Fitting an antibody Fv to a loop-rich face of cathepsin B

A surface made mostly of loops is an awkward thing to grip, because much of what it offers is bare backbone. This site on cathepsin B from Hexamita inflata mixed glycine-rich loop with aromatic rings and acidic side chains, so a binder had to pair with the main chain and cover greasy patches without crowding like charges together. Every structure and outcome here was computed, not measured in an assay.

The target sequence: MKEYNEISYQDMPVNEMQQALVKGPITAVFNVYEDFMFYTGGIYEHVYGQLLDYHRAEVVGYDEEAGVEYWKIKLSFGPDFGEKGFVKIAKGQNECQIESYAISYDV

The starting Fv: VH: QVQLVQSGSEVKKPGASVTVSCKASGYNTKYQIDHWVRQAPGQGLEWIGWIIAYNGKTNYGQKFEDRVSMTRETSISTAYMELRSLRSDDTAVYYCLTFQAKNGNLPDYWGQGTLVTVSS VL: DIQMTQSPSTLSASVGDRVTITCRASQTVGTELAWYQQKPGKAPNILIYKASRLRNGVPARFSGGGSGTEFTLTISGLQPDDFATYYCQQTNESPDTFGQGTKVEIK

A model of the two together, with the target as the first chain:
């Protein structure tokens, strides 16, 4: 039996992550590649470099910009990283596994 | 705009050490990775290593592991590469390199290169 | 270390020609493959990353293909500005090895 709530993108559509966000932010674990460290803004997708680490991120919402859907992620890197401490990661293509390891806390 | 300015040319004897600096401007360098690449005269490109500005972590090519040290002084946005126990086949132009990532585009930025000549 | 082998080492061509450069990796690198152009006396400049993604501003006559261990760079309709040396680089794992280069010369 699993010991925590988990959403698997492989078995379920991203709609379940969206539904969970109605109740509040959710936690995701995603792959951090070299090009993530070069991120300055806009919608991120991985295009360069090796895997450096895995990070927990708070998924706080989702939206669309110029026809491209994204998750809005808050990280523990501080307010100087990305867009005032937030990152937009492409939504719907399991970018960096962001849609494979979402964790919903029952609070 | 993004610029990488490297220290000037150096002439060294075998057995000496050299340090090449790379000063960055035109963007926030706290969250970058600095790559170092060299090119011997008439030869191809050779990757040396990288350093992550955020945490100081380094990764070196096996060929250089015991002779290279990469450091960074974030307060002045400057990366350093030290190569020790120089030999004549270390004669090369040394480049620093970084990138920016925005909307899936990945422009590269190179320093102007630093010629290091090792001769007796 | 992953070995990267380019062929040919030198290629003679005329303006308007279609040229293809091949890059082979000693083990799979997925799509973590970049191509660089270098003109004499200058630093290299990335053309392609993620095997097939053109950096903004690179002319459409350049294209990249392949995955795993076999990759190609193609220039369709060679121009005078394209006579240069081209390098592939794997970015899947350190050391981030370059191919030995392919010099494209005027015939």
């Amino acid at each position: 039996m699993k010991e925590y709530n988990e959403i698997s993108y492989q078995d379920m559509p991203v709609n379940e992550m969206q539904q969970a966000l109605v109740k509040g932010p959710i936690t995701a674990v995603f792959n951090v590649y070299e090009d993530f460290m070069f991120y300055t803004g806009g919608i991120y997708e991985h295009v360069y470099g090796q895997l450096l680490d895995y990070h927990r991120a708070e998924v706080v919402g989702y939206d669309e910009e110029a026809g491209v859907e994204y998750w809005k992620i808050k990280l523990s890197f501080g307010p100087d990283f990305g867009e005032k401490g937030f990152v937009k990661i492409a939504k719907g293509q399991n970018e960096c596994q962001i849609e494979s390891y979402a964790i919903s806390y029952d609070v | 705009q993004v610029q990488l300015v490297q220290s000037g040319s150096e002439v060294k004897k075998p057995g000496a050490s050299v340090t090449v600096s790379c000063k960055a401007s035109g963007y926030n360098t706290k969250y970058q990775i600095d790559h170092w690449v060299r090119q011997a005269p008439g030869q191809g490109l050779e990757w040396i290593g990288w350093i992550i500005a955020y945490n100081g972590k380094t990764n070196y090519g096996q060929k250089f592991e015991d002779r290279v040290s990469m450091t960074r002084e974030t307060s002045i946005s400057t990366a350093y590469m030290e190569l020790r126990s120089l030999r004549s086949d270390d004669t090369a132009v040394y480049y620093c390199l970084t990138f920016q990532a925005k909307n899936g585009n990945l422009p590269d930025y190179w320093g102007q290169g630093t010629l290091v000549t090792v001769s007796s | 270390d992953i070995q990267m082998t380019q062929s040919p080492s030198t290629l003679s061509a005329s303006v308007g020609d279609r040229v293809t450069i091949t890059c082979r990796a000693s083990q799979t690198v997925g799509t973590e493959l970049a191509w660089y152009q270098q003109k004499p006396g200058k630093a290299p400049n990335i053309l392609i990353y993620k095997a097939s993604r053109l950096r903004n501003g690179v002319p459409a006559r350049f294209s990249g293909g392949g995955s795993g261990t076999e990759f190609t760079l193609t220039i369709s309709g060679l121009q005078p500005d394209d006579f240069a040396t081209y390098y592939c680089q794997q970015t899947n794992e350190s050391p981030d090895t370059f191919g030995q280069g392919t010099k494209v010369e005027i015939k």

Numbering runs sequentially along each chain rather than by an antibody scheme. Binder residues are marked heavy or light, and the others belong to the target. At the start, heavy CDR3 lay along the target from F38 to I43, heavy CDR1 reached the patch of F77, D80 and F81, and the light chain met the stretch from E45 to Q50. Each round altered the best design so far, called the template.

The first round made heavy L106I, at a CDR3 leucine that rested against target Y48. The variant's predicted binding underperformed the template's, and the change was dropped. The isoleucine touched D35 and V47 instead, while light Y36 picked up a hydrogen bond to Y48. Branching next to the backbone probably suited this spot less well than leucine's shape.

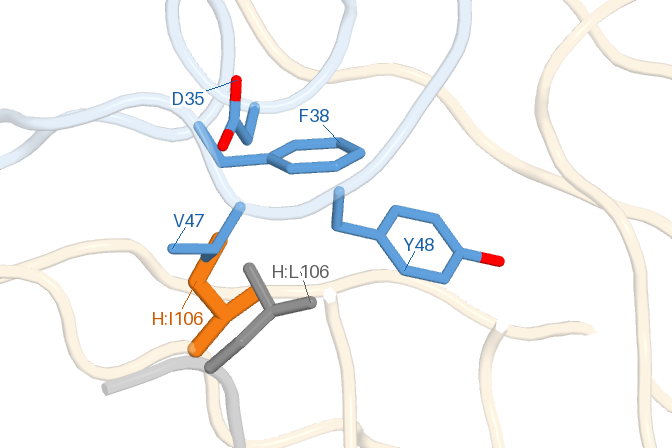
Heavy L106I beside target D35, F38, V47 and Y48, with the old side chain gray, the new one orange and target residues blue. Throughout, dashed lines are the polar contacts of just the one model drawn; the text goes by what most predictions agree on, which may be fewer bonds.

Round two combined heavy Y54F/N59L with light Y49H/D96S. In heavy CDR2, Y54 had grazed M37 and F77, and N59 had grazed Q50. Light Y49, in the framework, had leaned on V47, and light D96, in CDR3, had sat near the like charge of E34. Judged against the template, the modelled hold was far looser, and all four were discarded. Light H49 touched V47 and Y48, but light E32 lost its contacts with G49 and heavy K102 left G41. Removing a likely repulsion did not rescue the set, and no single change could be blamed.

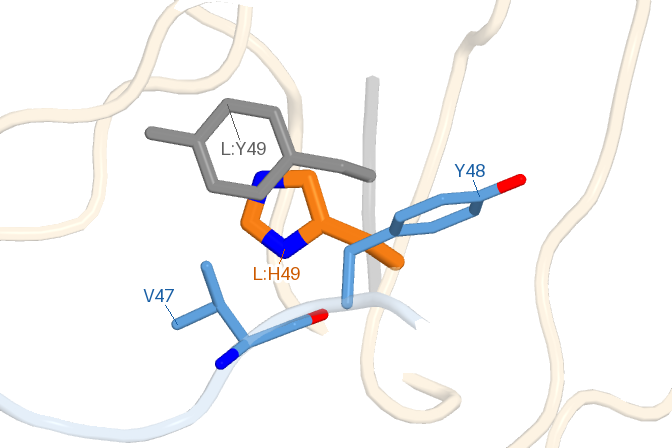
Light Y49H with target V47 and Y48.

Round three tried heavy K102Y, where the CDR3 lysine had lain against G41. In terms of predicted binding, this made the binder superior to the template, which it replaced. The tyrosine covered both G41 and G42, heavy N103 gained a backbone hydrogen bond with G41, and heavy Y54 settled onto M37. Glycines leave the peptide surface exposed, and a flat ring plausibly lay on it better than a flexible lysine.

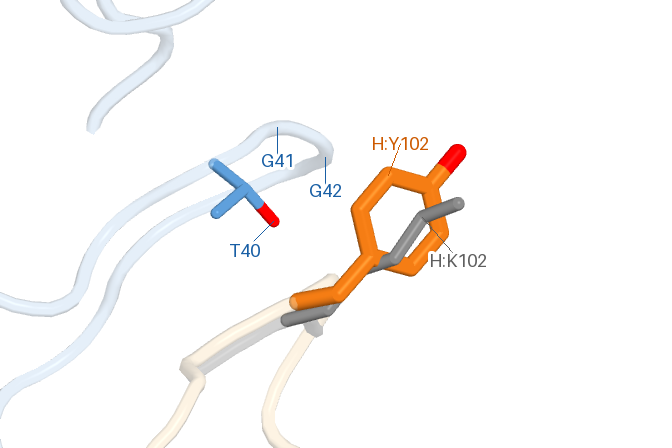
Heavy K102Y with target T40, G41 and G42.

Next door, round four made heavy A101N. The alanine had touched F38 and hydrogen-bonded through its backbone to F38 and T40. With asparagine, the binder was predicted to hold the target more firmly, and the change was kept. The residue's own contacts stayed the same, and the only addition was heavy Y54 against F77, so the contacts did not readily explain the gain.

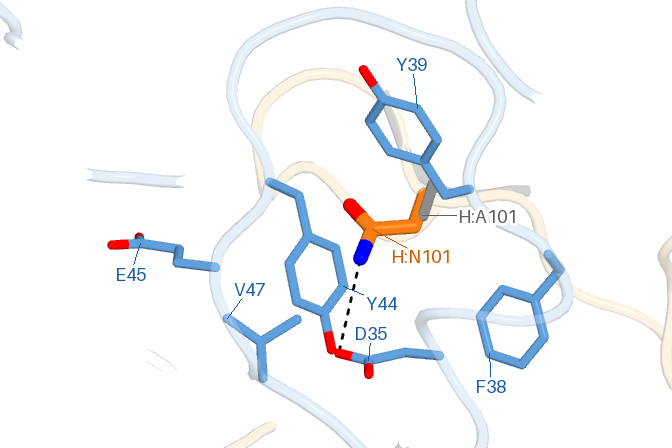
Heavy A101N among target D35, F38, Y39, Y44, E45 and V47.

Round five brought heavy Y31F/Q100E/P107N and light T91V. Heavy Y31, in CDR1, had touched M37, F77, D80 and F81, with hydrogen bonds to D80 and the F77 backbone. Heavy Q100 had rested on T40, heavy P107 had no lasting contact, and light T91, in CDR3, had touched Y48 and paired with the Q50 backbone. The variant's computed binding outperformed the template's, and all four were carried forward. Heavy F31 gave up the hydrogen bonds and M37, heavy E100 gained a hydrogen bond to T40, light V91 added G49, and heavy N107 stayed clear of the target. Heavy G104 now paired with the I43 backbone, and in the new template heavy N101 touched Y44 and hydrogen-bonded to D35 and the E45 backbone. Heavy CDR3 seemed better seated, though the credit belonged to the group.

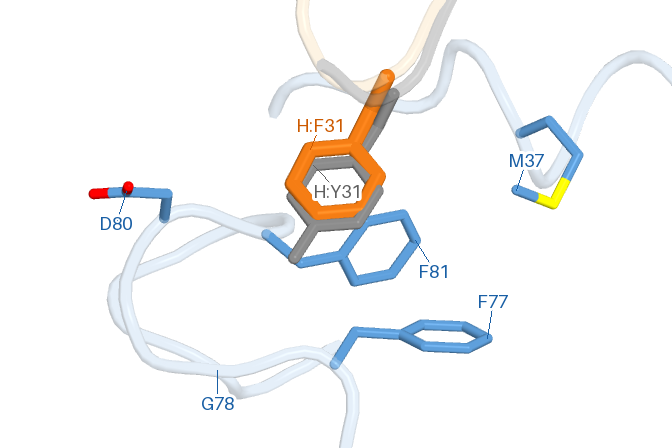
Heavy Y31F with target M37, F77, G78, D80 and F81.

Round six tested light E32T, at a CDR1 glutamate that hydrogen-bonded to H46 and the G49 backbone. The modelled hold was neither firmer nor looser, so the template stood. Threonine only brushed G49, while light K50 formed a salt bridge with E45. Either that made up the loss or the original bonds had been worth little.

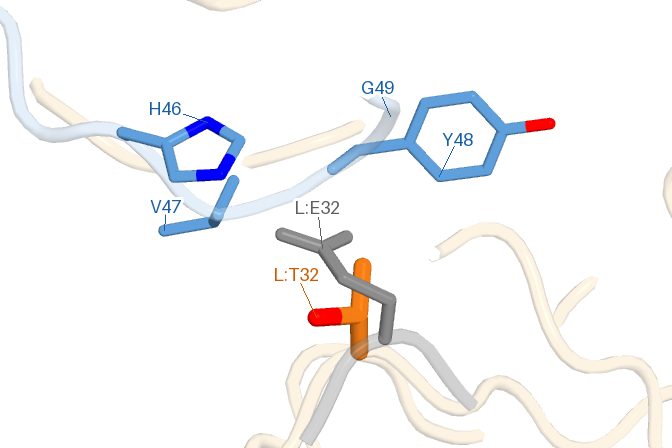
Light E32T beside target H46, V47, Y48 and G49.

Round seven joined heavy N59E/E100L/N103R to light S94K. Heavy N59 had skimmed Q50, heavy E100 had bonded to T40, heavy N103 had touched G42 and bonded to the G41 and I43 backbones, and the light S94 backbone had bonded to Q50. In predicted binding the result was inferior to the template, and it was set aside. Light K94 traded Q50 for a salt bridge with E34, but heavy L100 lost the bond to T40, and heavy R103 and G104 both let go of I43. The new charge pair apparently could not pay for a frayed hydrogen-bond network.

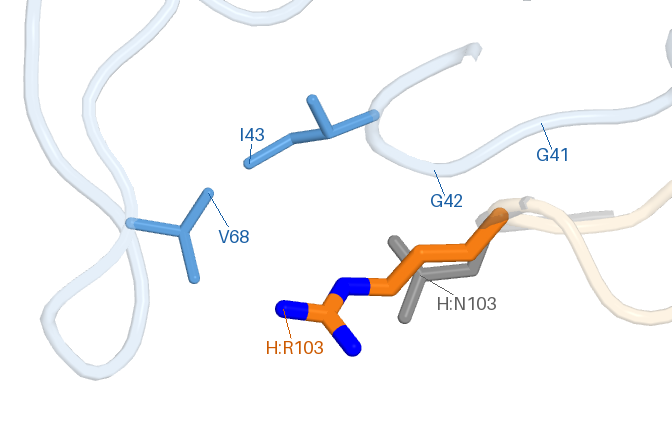
Heavy N103R with target G41, G42, I43 and V68.

Round eight made heavy Y54S/N101D/Y102K/L106I. Heavy Y54 had covered M37 and F77, heavy N101 had contacts spanning D35 to E45, heavy Y102 had lain over the two glycines, and heavy L106 had touched F38 and Y48. The binder was predicted to hold the target less firmly, and none was retained. Heavy D101 put a negative charge next to D35 and lost Y44 and E45, heavy S54 scarcely reached M37, and heavy K102 left G42. Heavy I106 kept both of leucine's contacts and added V47. Repulsion was a plausible contributor, but two of these changes had already compared poorly in single-residue comparisons.

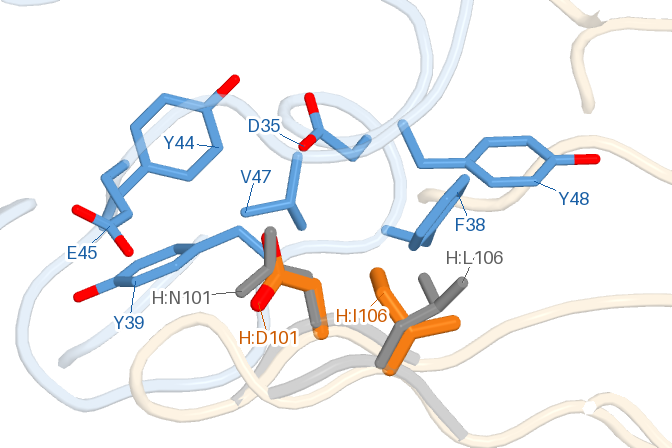
Heavy N101D/L106I among target D35, F38, Y39, Y44, E45, V47 and Y48.

In round nine, heavy F31Y restored the hydroxyl to the ring that sat on F77, D80 and F81. The variant's predicted binding paralleled the template's, and phenylalanine stayed. Tyrosine kept those contacts and recovered the hydrogen bond to the F77 backbone. The shared ring therefore seemed to matter more than the hydroxyl.

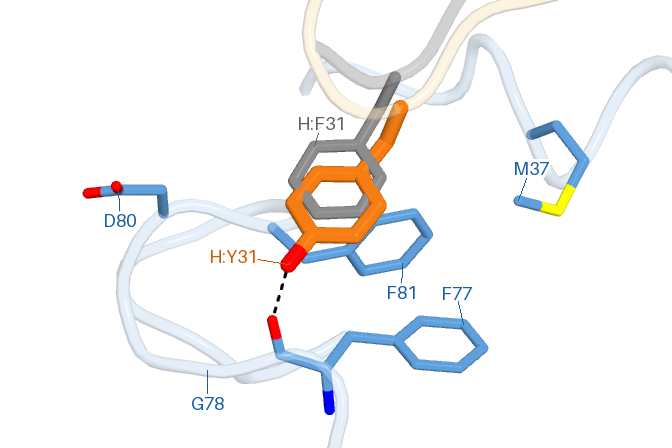
Heavy F31Y against target M37, F77, G78, D80 and F81.

Round ten made light V91T, where valine touched Y48 and G49 and paired with the Q50 backbone. Judged against the template, the computed hold was about the same, and valine remained. Threonine lost only G49, and its similar shape probably served equally well. Together, the two reversions pointed toward heavy E100, heavy N107 or a joint effect as the source of the gain in round five.

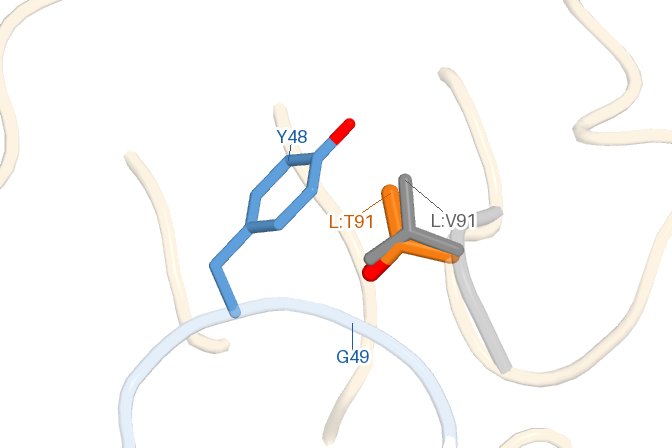
Light V91T with target Y48 and G49.

Round eleven combined heavy E100Y/N101R/L106I with light E93D. Heavy E100 had bonded to T40, heavy N101 had reached D35, F38, T40, Y44 and E45, heavy L106 had rested on F38 and Y48, and light E93 had only brushed Q50. The model left this binder far inferior to the template at binding, and it was rejected. Heavy R101 actually made a salt bridge with D35 and added Y39, but heavy Y100 lost the T40 hydrogen bond and heavy G104 came away from I43. A bulky arginine may have displaced the loop, although the accompanying changes, including heavy L106I again, prevented a firm assignment.

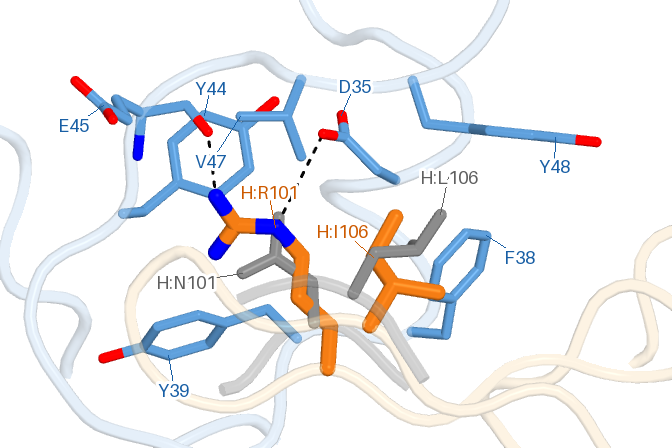
Heavy N101R/L106I with target D35, F38, Y39, Y44, E45, V47 and Y48.

Round twelve tried heavy L106F, at the leucine that bridged F38 and Y48. With it, the binder was expected to hold the target less firmly, so leucine stayed. The ring kept both contacts and added V47, but heavy N101 lost Y44 and E45. Taken with the isoleucine result, this suggested a space sensitive to shape, where hydrophobicity alone was not enough.

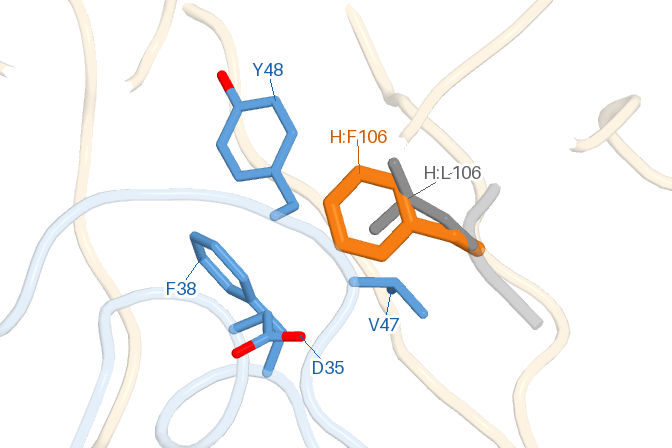
Heavy L106F among target D35, F38, V47 and Y48.

Round thirteen made heavy Y102H/N107S and light V91T/S94Q. Heavy Y102 had covered G41 and G42, heavy N107 had no stable contact, light V91 had touched Y48 and G49, and both light residues had backbone bonds to Q50. Predicted binding paralleled the template's, which stayed in place. Heavy H102 left G42 but hydrogen-bonded to T40 and the G41 backbone. Light Q94 added bonds to E34 and Q50, while light T91 kept only Y48. Gains and losses may have cancelled, and the result was consistent with another flat ring serving at heavy 102.

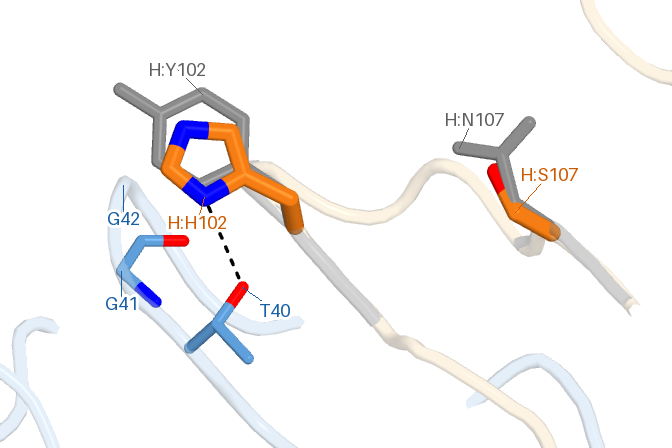
Heavy Y102H/N107S with target T40, G41 and G42.

Round fourteen tested light N92Y, at a CDR3 residue that just brushed Q50. The modelled hold was neither firmer nor looser, and the change was not adopted. Tyrosine made the same glancing contact, presumably because this position offered it little to lie against.

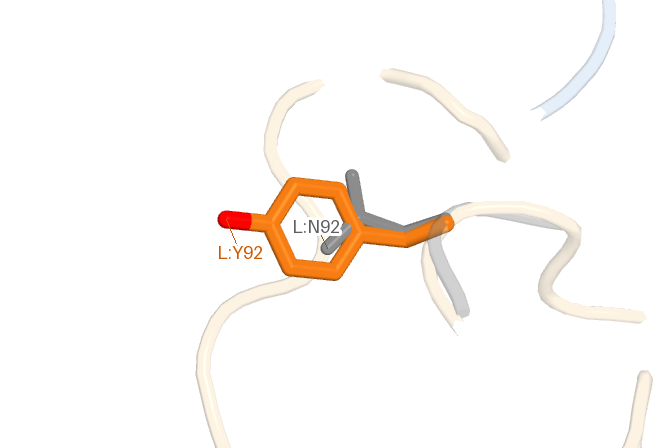
Light N92Y, with no target residue close enough to be drawn.

Round fifteen made heavy Y54R, where the tyrosine lay on M37 and F77. In predicted binding the variant was on par with the template, and tyrosine was kept. Arginine touched the same two residues, while heavy F31 lost F77 and heavy L106 gained V47. Its long chain and flat tip could probably stand in for the ring.

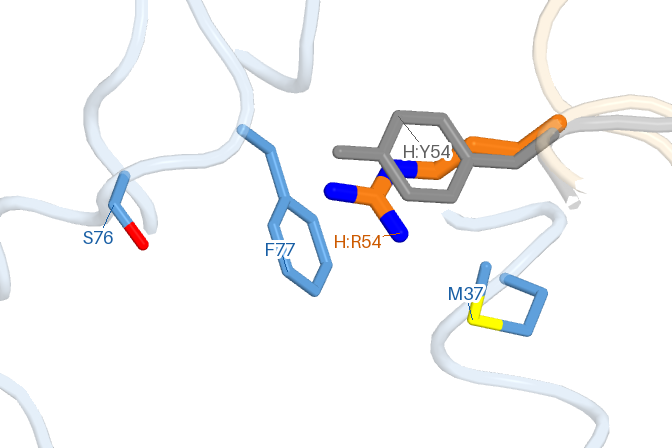
Heavy Y54R beside target M37, S76 and F77.

The best design was thus the one from round five, carrying heavy Y31F/Q100E/A101N/K102Y/P107N and light T91V. It was predicted to bind far better than the start, and its interface was modelled with confidence.

Its sequence: VH: QVQLVQSGSEVKKPGASVTVSCKASGYNTKFQIDHWVRQAPGQGLEWIGWIIAYNGKTNYGQKFEDRVSMTRETSISTAYMELRSLRSDDTAVYYCLTFENYNGNLNDYWGQGTLVTVSS VL: DIQMTQSPSTLSASVGDRVTITCRASQTVGTELAWYQQKPGKAPNILIYKASRLRNGVPARFSGGGSGTEFTLTISGLQPDDFATYYCQQVNESPDTFGQGTKVEIK

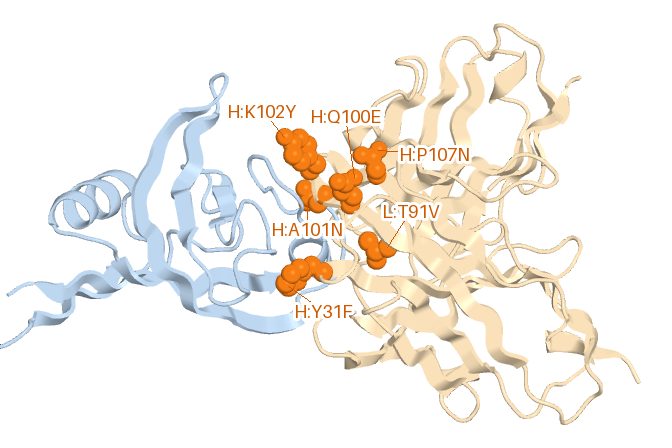
The whole final complex, with the target pale blue, the binder pale orange and the side chains that differ from the start as orange spheres.

What the predictions favored most was a heavy CDR3 laid closely along the target from F38 to E45, paired backbone to backbone through heavy 101, 103 and 104. They preferred a neutral amide at heavy 101, a flat ring over the glycines at heavy 102, and leucine at heavy 106, sharing F38 and Y48 with heavy F99. Glutamate at heavy 100 and asparagine at heavy 103 looked worth keeping, though neither was tested alone. Around this core, either phenylalanine or tyrosine served at heavy 31, tyrosine or arginine at heavy 54, and valine or threonine at light 91, while light 32 and 92 each tolerated the one replacement tried. Heavy I33 on E34, M37 and F38, heavy W50 on L52 and the salt bridge from light R53 to E45 persisted but were never varied. The predictions argued against isoleucine or phenylalanine at heavy 106 and, less certainly, against either charge at heavy 101. New salt bridges to E34 or D35 brought no net predicted benefit in designs that also lost the backbone pairing with I43.